The starting design was a 70-residue minibinder that lay against its target, a four-helix bundle protein from Hymenobacteraceae, mainly through its third helix.

Target sequence: MHNFKELKIWQEAMKLAKQVYEVSATFPANERYGLTSQINRAAVSVPSNISEGAGRGSNKEFIQFLNIARGSAFEIETQLLLAQSLGFVSEEQLQPLLQQVSMVQRMINRFKDKLLSDLK

Starting binder sequence: MVAELLSEAKEAIKAAKEANESKTYVAATDKLSEVYDELKAALPGRKDEIDDYYEDVLVELMVLWLKKKQ

This is the structural model for those sequences.
């Protein structure tokens, strides 16, 4: 079994998830079962799917879980931008998170592309 | 300073490839992250180029790490 904790991409995804929880904790209380719940679920999904993919026996399976993780990372980006548009967070509060989510998205894409290249 | 930082990262990567062990790949990714943080602090106007370098090399190390642990 692979030790997924050694993967930098997983570590960065965990960092992203923590940052999302910190910002969503400041959303209005009436969003507890709305946007707050949705963005927190997406945030957990990114590192969870990276770790599950790392636990599989093949690069083909890993790629499948990386696709799911990537989708969740784009979901986070959309939900952060929505939160900003609703006035829940300022642009200044959001910029570090947008930078982190963009980095995670790019790293997932590059990792997936390298794994695909190796399958050929 | 920049040349020294890049040399440190390159040596850690080389050591990881030679040893081909999980521990040395982890050490190389940690060193790369340190170099990346220092380069961005020293050269804020070149952040995109530094991000591109970091991300490309880091992914290569993760692939090698994945192949090694069998």
């Amino acid at each position: 079994m692979h030790n997924f904790k050694e993967l930098k991409i997983w570590q960065e995804a965990m960092k992203l998830a923590k940052q999302v929880y910190e910002v969503s904790a400041t959303f209005p209380a009436n969003e507890r079962y709305g946007l707050t719940s949705q963005i927190n679920r997406a945030a957990v999904s990114v590192p969870s799917n990276i770790s599950e993919g790392a636990g599989r026996g093949s690069n083909k399976e890993f790629i499948q879980f990386l696709n799911i993780a990537r989708g969740s990372a784009f979901e986070i980006e959309t939900q952060l931008l929505l939160a900003q548009s609703l006035g829940f967070v300022s642009e200044e509060q959001l910029q570090p998170l947008l930078q982190q989510v963009s980095m995670v998205q790019r790293m997932i894409n590059r990792f997936k592309d390298k794994l695909l290249s190796d399958l050929k | 300073m920049v040349a020294e930082l890049l040399s440190e990262a390159k040596e850690a990567i080389k050591a990881a490839k030679e040893a081909n062990e999980s521990k040395t790949y982890v050490a190389a990714t940690d060193k790369l992250s340190e170099v990346y943080d220092e380069l961005k602090a020293a050269l804020p106007g070149r952040k995109d180029e530094i991000d591109d370098y970091y991300e490309d090399v880091l992914v290569e190390l993760m692939v090698l790490w994945l192949k090694k642990k069998q």

All structures and effects described here came from a structure prediction model rather than from measurement, and real binding may differ.

Binder Leu58, Val59, Met62, Val63 and Leu66 covered a hydrophobic patch formed by target Leu7, Ile9, Phe62, Met107 and Phe111. At one end, binder Asp52, Glu55 and Asp56 formed salt bridges with target Arg110. At the other, binder Trp65 rested on the target's N-terminal segment, and binder Lys67 paired with target Asp118. Each variant was made from the best binder so far, termed the reference, and compared with it.

In Asp51Ser+Val63Ile, both in helix 3, the aspartate had made no steady contact, while the valine had touched target Phe111 and Lys114. The variant was flagged as probably binding more loosely than the reference. Binder Ile63 additionally reached target Leu115, and Ser51 grazed target Arg110. These contacts did not explain the loss, and neither substitution was tested alone.

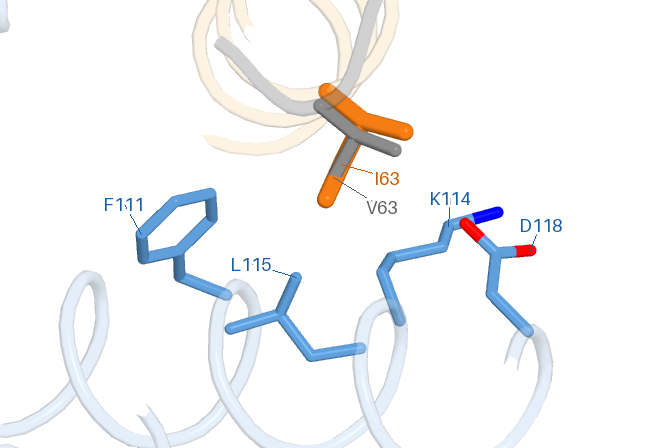
Val63Ile, with the old side chain in gray, the new one in orange, and target Phe111, Lys114, Leu115 and Asp118 in blue. The close-ups each come from a single predicted structure, whose polar contacts are dashed; the discussion ignores those that don't recur across predictions.

Trp65Asn+Lys67Asn replaced the tryptophan covering target His2, Asn3, Glu6 and Leu7, and the lysine paired with target Asp118. The pair pushed predicted binding downward. Binder Asn65 scarcely reached target Glu6, and Asn67 offered target Asp118 a hydrogen bond in place of a salt bridge. Loss of either the aromatic surface or the charge pair could have been responsible.

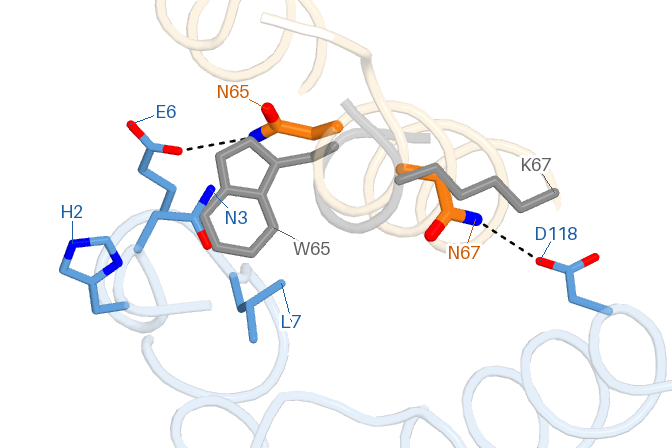
Trp65Asn+Lys67Asn with target His2, Asn3, Glu6, Leu7 and Asp118.

Lys69Leu altered a residue at the end of helix 3 that had no persistent target contact. With this substitution included, the binder was expected to underperform the reference. The model could not place the variant reliably, so no contacts were available to explain the result.

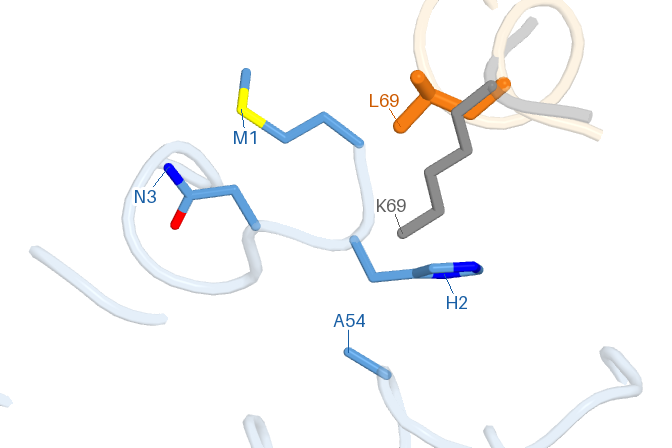
Lys69Leu with target Met1, His2, Asn3 and Ala54.

Leu58Ala shortened a helix 3 side chain that had rested on target Lys8 and Met107. By the model's reckoning, the variant was a stronger binder, and it became the reference. The alanine kept only target Lys8, but binder Tyr54 now met that lysine too, and binder Tyr25 hydrogen-bonded to the backbone of target Glu6. Although some contacts with target Arg110 and Lys114 lapsed, removing the leucine may have let the binder settle closer to the target's N-terminal region.

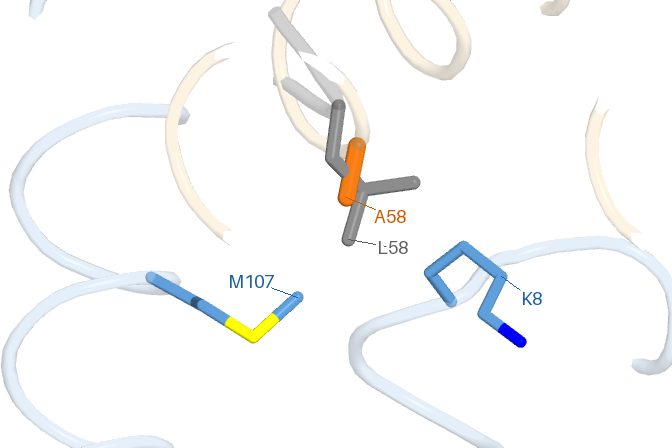
Leu58Ala with target Lys8 and Met107.

In Glu55Asp+Met62Tyr, the glutamate had bridged target Arg106 and Arg110, and the methionine had nestled among target Leu7, Lys8, Ile9 and Phe111. Computed affinity worsened sharply. No dependable binding arrangement emerged. A rigid ring may have fitted poorly where flexible methionine had sat, although this variant could not separate that effect from the shortening of the acid.

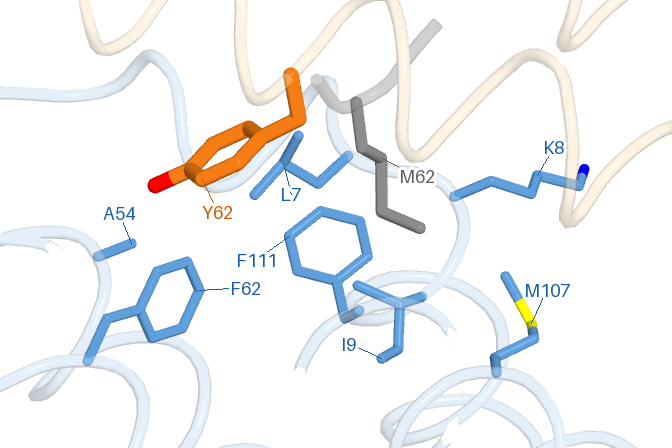
Met62Tyr with target Leu7, Lys8, Ile9, Met107 and Phe111.

Tyr36Arg replaced a helix 2 residue that had only brushed target Met103. The variant's affinity was estimated to be lower than that of the reference. The arginine formed a salt bridge with target Glu12, but binder Tyr54 left that glutamate and binder Tyr25 lost its hold on target Glu6. The new charge pair apparently did not repay the lost contacts in this background.

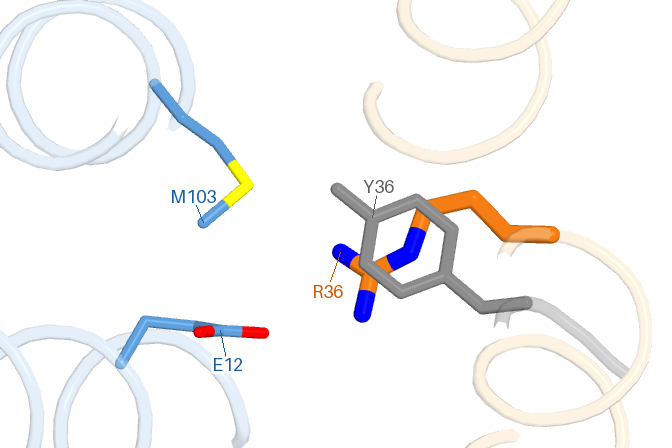
Tyr36Arg with target Glu12 and Met103.

Glu55Tyr removed the acid that had lain against target Met103 and Met107 while pairing with target Arg106 and Arg110. It was marked as a probably looser binder than the reference in the prediction. The ring touched the same residues but could form no salt bridges, and binder Tyr25 again disengaged. This suggested that negative charge served better than added surface beside the target's arginines.

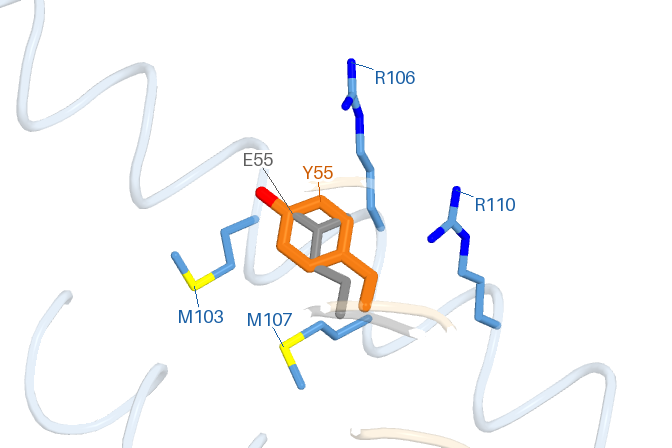
Glu55Tyr with target Met103, Arg106, Met107 and Arg110.

Asp52Glu+Met62Arg+Leu66Gly spanned helix 3. The aspartate had held target Arg110, the methionine had occupied the central hydrophobic patch, and the leucine had covered target Phe62, Phe111 and Leu115. Together, the substitutions drove predicted binding steeply downward. The complex could not be modelled with confidence. Plausible contributors included a charge in nonpolar surroundings and a glycine, which removes packing and tends to destabilize helices.

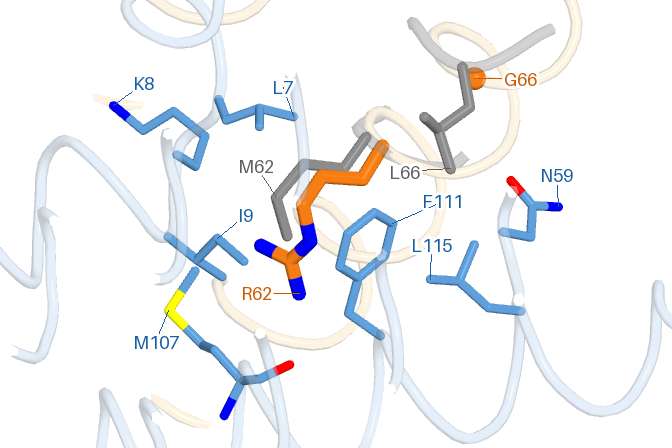
Met62Arg+Leu66Gly, laid onto the reference pose, with target Leu7, Ile9, Phe111 and Leu115.

Met62Glu changed only the methionine lying against target Leu7, Lys8, Ile9 and Phe111. A binder carrying it was expected to fall short of the reference. The glutamate kept those neighbours and added hydrogen bonds to the backbone of target Lys8 and Ile9. These probably did not offset the cost of stripping water from a carboxylate.

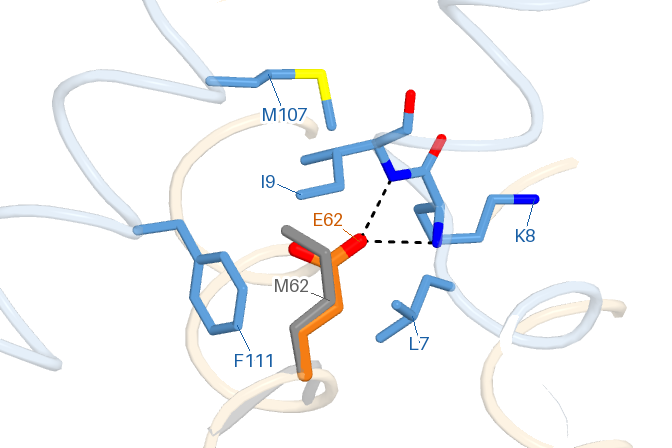
Met62Glu with target Leu7, Lys8, Ile9, Met107 and Phe111.

Glu55Gln+Asp56Tyr+Leu66Ala replaced the acid paired with target Arg106 and Arg110, a neighbour that had skimmed target Arg110, and the leucine on target Phe62, Phe111 and Leu115. The model judged the variant a weaker binder than the reference. Binder Gln55 kept some packing but no salt bridges, while Tyr56 and Ala66 made only glancing contacts. Lost charge and lost hydrophobic cover may both have contributed.

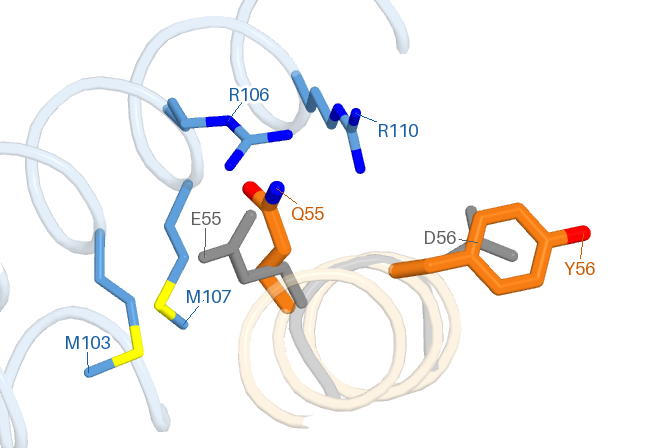
Glu55Gln+Asp56Tyr with target Met103, Arg106, Met107 and Arg110.

In Tyr36Arg+Ala58Ile+Trp65His, the tyrosine had grazed target Met103, the alanine had touched target Lys8, and the tryptophan had covered target His2, Asn3, Glu6 and Leu7. Computed affinity improved, and all three substitutions passed into the reference. The binder shifted on the target: its Ile58 reached target Lys8 and Met107, its His65 retained a hydrogen bond to target Glu6, and its Asp30 gained a salt bridge with target Lys8. Binder Arg36, unfavorable on its own earlier, hardly touched the target. The gain may have reflected the new seating and could not be assigned to one substitution.

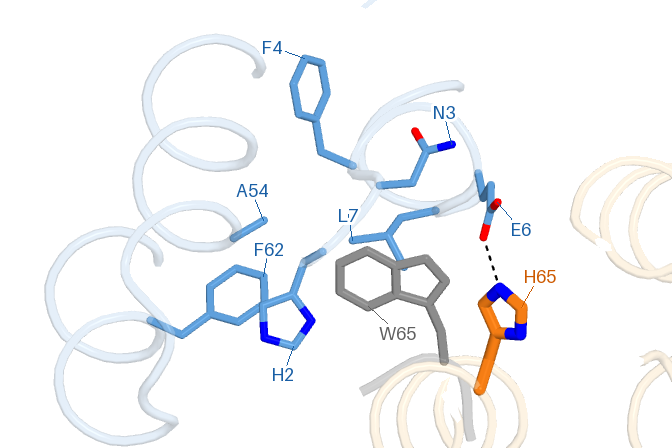
Trp65His with target His2, Asn3, Phe4, Glu6 and Leu7.

Tyr25Ile+Asp30Asn altered helix 2, where the tyrosine now only skirted target Glu6 and the aspartate paired with target Lys8. The model flagged the variant as probably far looser than the reference. Neither new residue held a steady contact, and binder Ser22 lost its hydrogen bond to target Glu6. The polar attachments of helix 2 thus seemed important, although a contribution from the tyrosine could not be excluded.

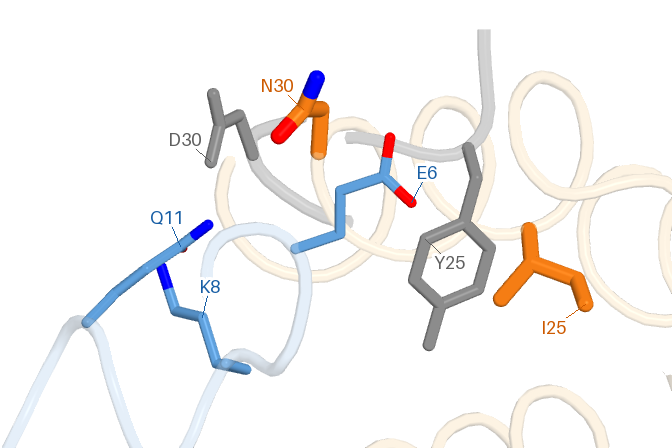
Tyr25Ile+Asp30Asn with target Glu6, Lys8 and Gln11.

Ser22Lys+Asp51Trp+Met62Tyr replaced the serine bonded to target Glu6, an aspartate without a regular partner, and the methionine on target Leu7, Ile9 and Phe111. The combination sent predicted binding far downward. No reliable placement was found. Both variants containing Met62Tyr had now behaved this way, which implicated the tyrosine without isolating it.

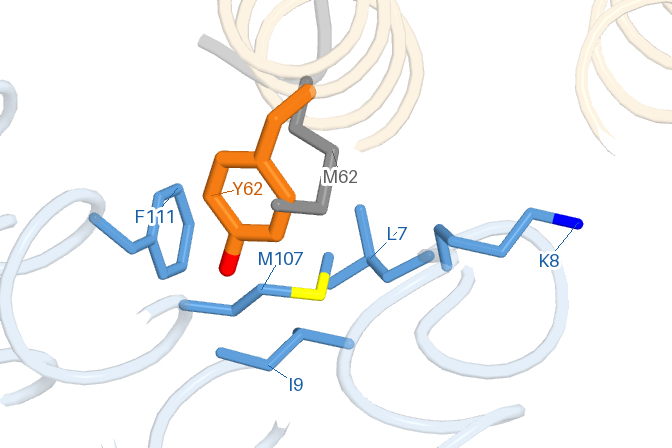
Met62Tyr, laid onto the reference pose, with target Leu7, Lys8, Ile9, Met107 and Phe111.

Ser22Glu changed only the helix 2 serine that had hydrogen-bonded to target Glu6. With it present, the binder was expected to trail the reference by a wide margin. The new carboxylate sat close to that of target Glu6, and binder His65 no longer packed against that residue. Replacing a hydrogen bond with like-charge repulsion was the likely cause.

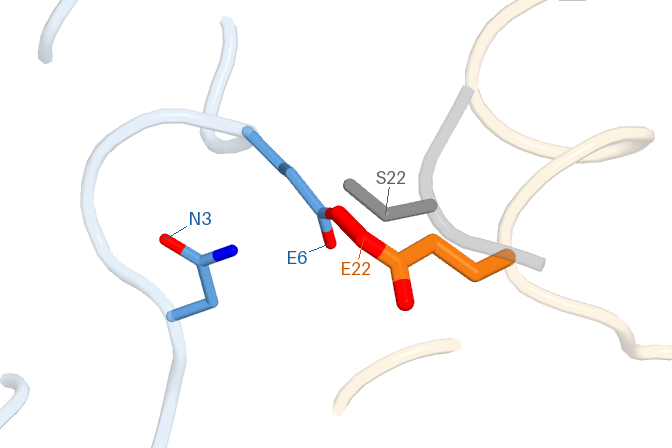
Ser22Glu with target Asn3 and Glu6.

Val59Ala trimmed a residue in the middle of helix 3 that had faced target Arg110, Phe111 and Lys114. By the model's reckoning, the variant bound more strongly, and it was adopted as the reference. The alanine kept the same partners. Binder Asp56 gained a salt bridge with target Lys114 and binder Val63 reached target Leu115 and Asp118, although binder Ile58 left target Met107. A smaller residue, also better suited to a helix, may have allowed a closer approach.

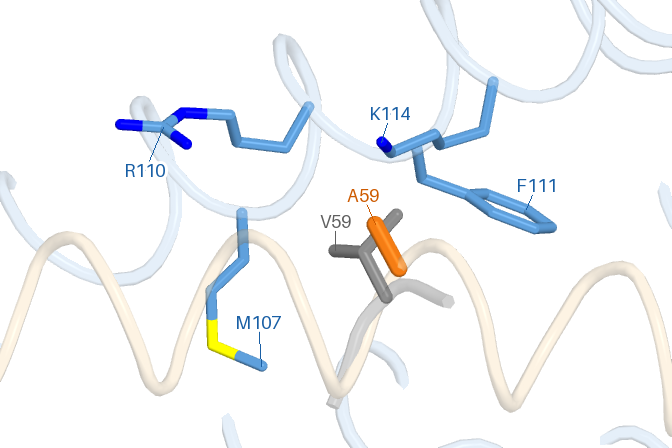
Val59Ala with target Met107, Arg110, Phe111 and Lys114.

Ala59Glu placed an acid at the same site, between target Arg110, Phe111 and Lys114. Computed affinity worsened greatly. The glutamate additionally touched target Met107 but formed no salt bridge with either basic neighbour, and binder Val63 and Leu66 lost contact with target Leu115 and Phe62, respectively. The site appeared too confined for a long, charged side chain.

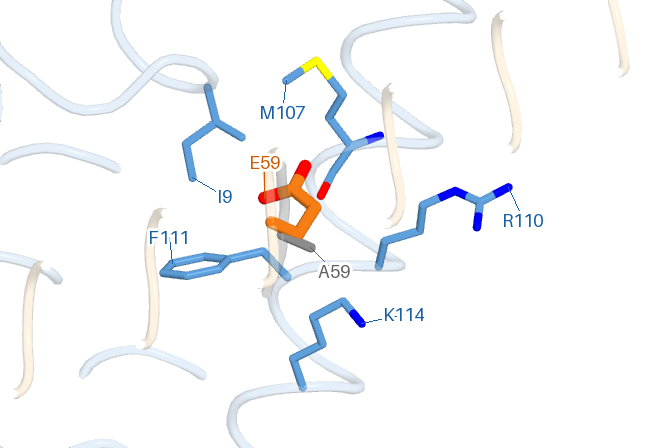
Ala59Glu with target Ile9, Met107, Arg110, Phe111 and Lys114.

In Glu55Asp+Lys69Phe, the glutamate had paired with target Arg106 and touched target Met107, while the lysine had by now formed a salt bridge with target Glu6. Affinity was estimated to be higher than that of the reference, and both substitutions were kept. Binder Asp55 preserved the bridge to target Arg106, which binder Asp51 now joined, and Phe69 made a backbone hydrogen bond to target Asn3. Either end of the helix could have supplied the gain. The result also made Glu55Asp a less likely cause of the earlier loss alongside Met62Tyr.

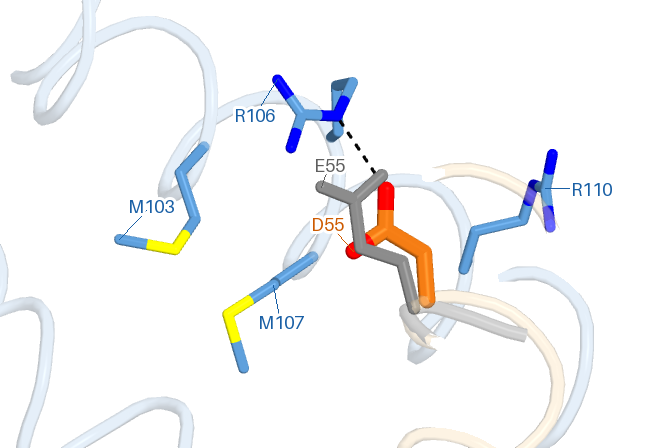
Glu55Asp with target Met103, Arg106, Met107 and Arg110.

Met62Leu exchanged the methionine on target Leu7, Ile9 and Phe111 for a branched residue of similar size. The prediction marked it as probably much looser than the reference. The leucine kept those contacts and added target Lys8, but binder Ile58 lost that lysine, Ser22 its hydrogen bond to target Glu6, and His65 its contact with target Asn3. Hydrophobicity alone seemed insufficient, and methionine's slender, flexible shape probably mattered as well.

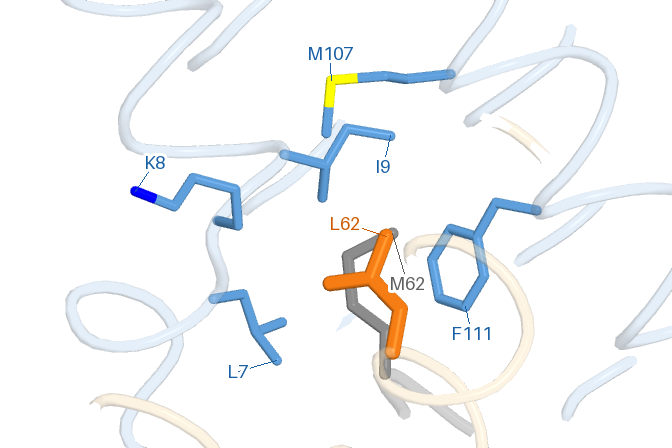
Met62Leu with target Leu7, Lys8, Ile9, Met107 and Phe111.

Asp52Tyr+Asp56Tyr+Ala59Trp replaced two acids paired with target Arg110, the second also with target Lys114, and the alanine lying against both basic residues. The set pushed predicted binding strongly downward. The model found no convincing arrangement for the complex. Lost salt bridges and crowding at binder position 59 were both plausible explanations.

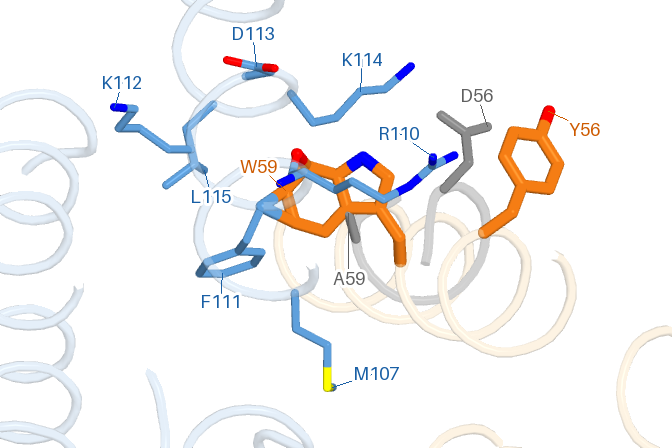
Asp56Tyr+Ala59Trp with target Met107, Arg110, Phe111, Lys114 and Leu115.

The best design overall was the reference established by Glu55Asp+Lys69Phe. It differed from the starting design by Tyr36Arg+Glu55Asp+Leu58Ile+Val59Ala+Trp65His+Lys69Phe and was predicted to bind far better, with a confidently modelled interface.

Final binder sequence: MVAELLSEAKEAIKAAKEANESKTYVAATDKLSEVRDELKAALPGRKDEIDDYYDDVIAELMVLHLKKFQ

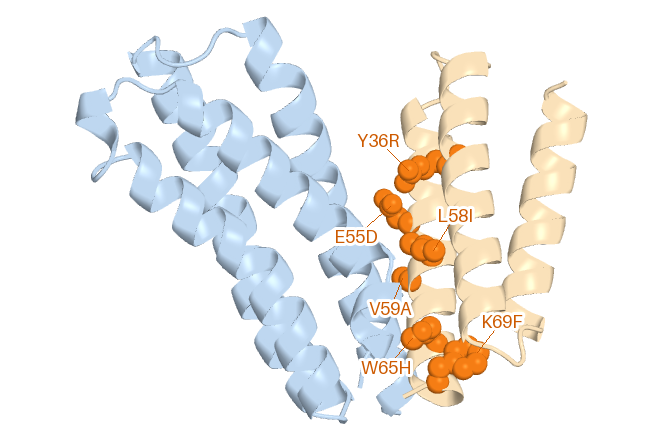
The final complex, with the target in pale blue, the binder in pale orange, and side chains that differ from the start as orange spheres.

Taken together, the predictions favored a binder helix with a closely fitted hydrophobic centre and complementary charges around it. At the centre, they preferred methionine at binder position 62, against target Leu7, Ile9 and Phe111, and a small residue, alanine, at position 59. Binder Val63 and Leu66 completed the nonpolar face, while position 58 accommodated alanine or isoleucine, depending on the background. Acids at binder positions 51, 52, 55 and 56 matched target Arg106, Arg110 and Lys114, and binder Lys67 matched target Asp118. Near the target's N terminus, the favored arrangement gave target Glu6 hydrogen-bonding partners, binder Ser22 and His65, and gave target Lys8 an acid, binder Asp30. The predictions disfavored charge, branching and probably aromatic bulk at binder position 62, a long side chain at 59, loss of the acid at 55, and a negative charge at 22 beside target Glu6.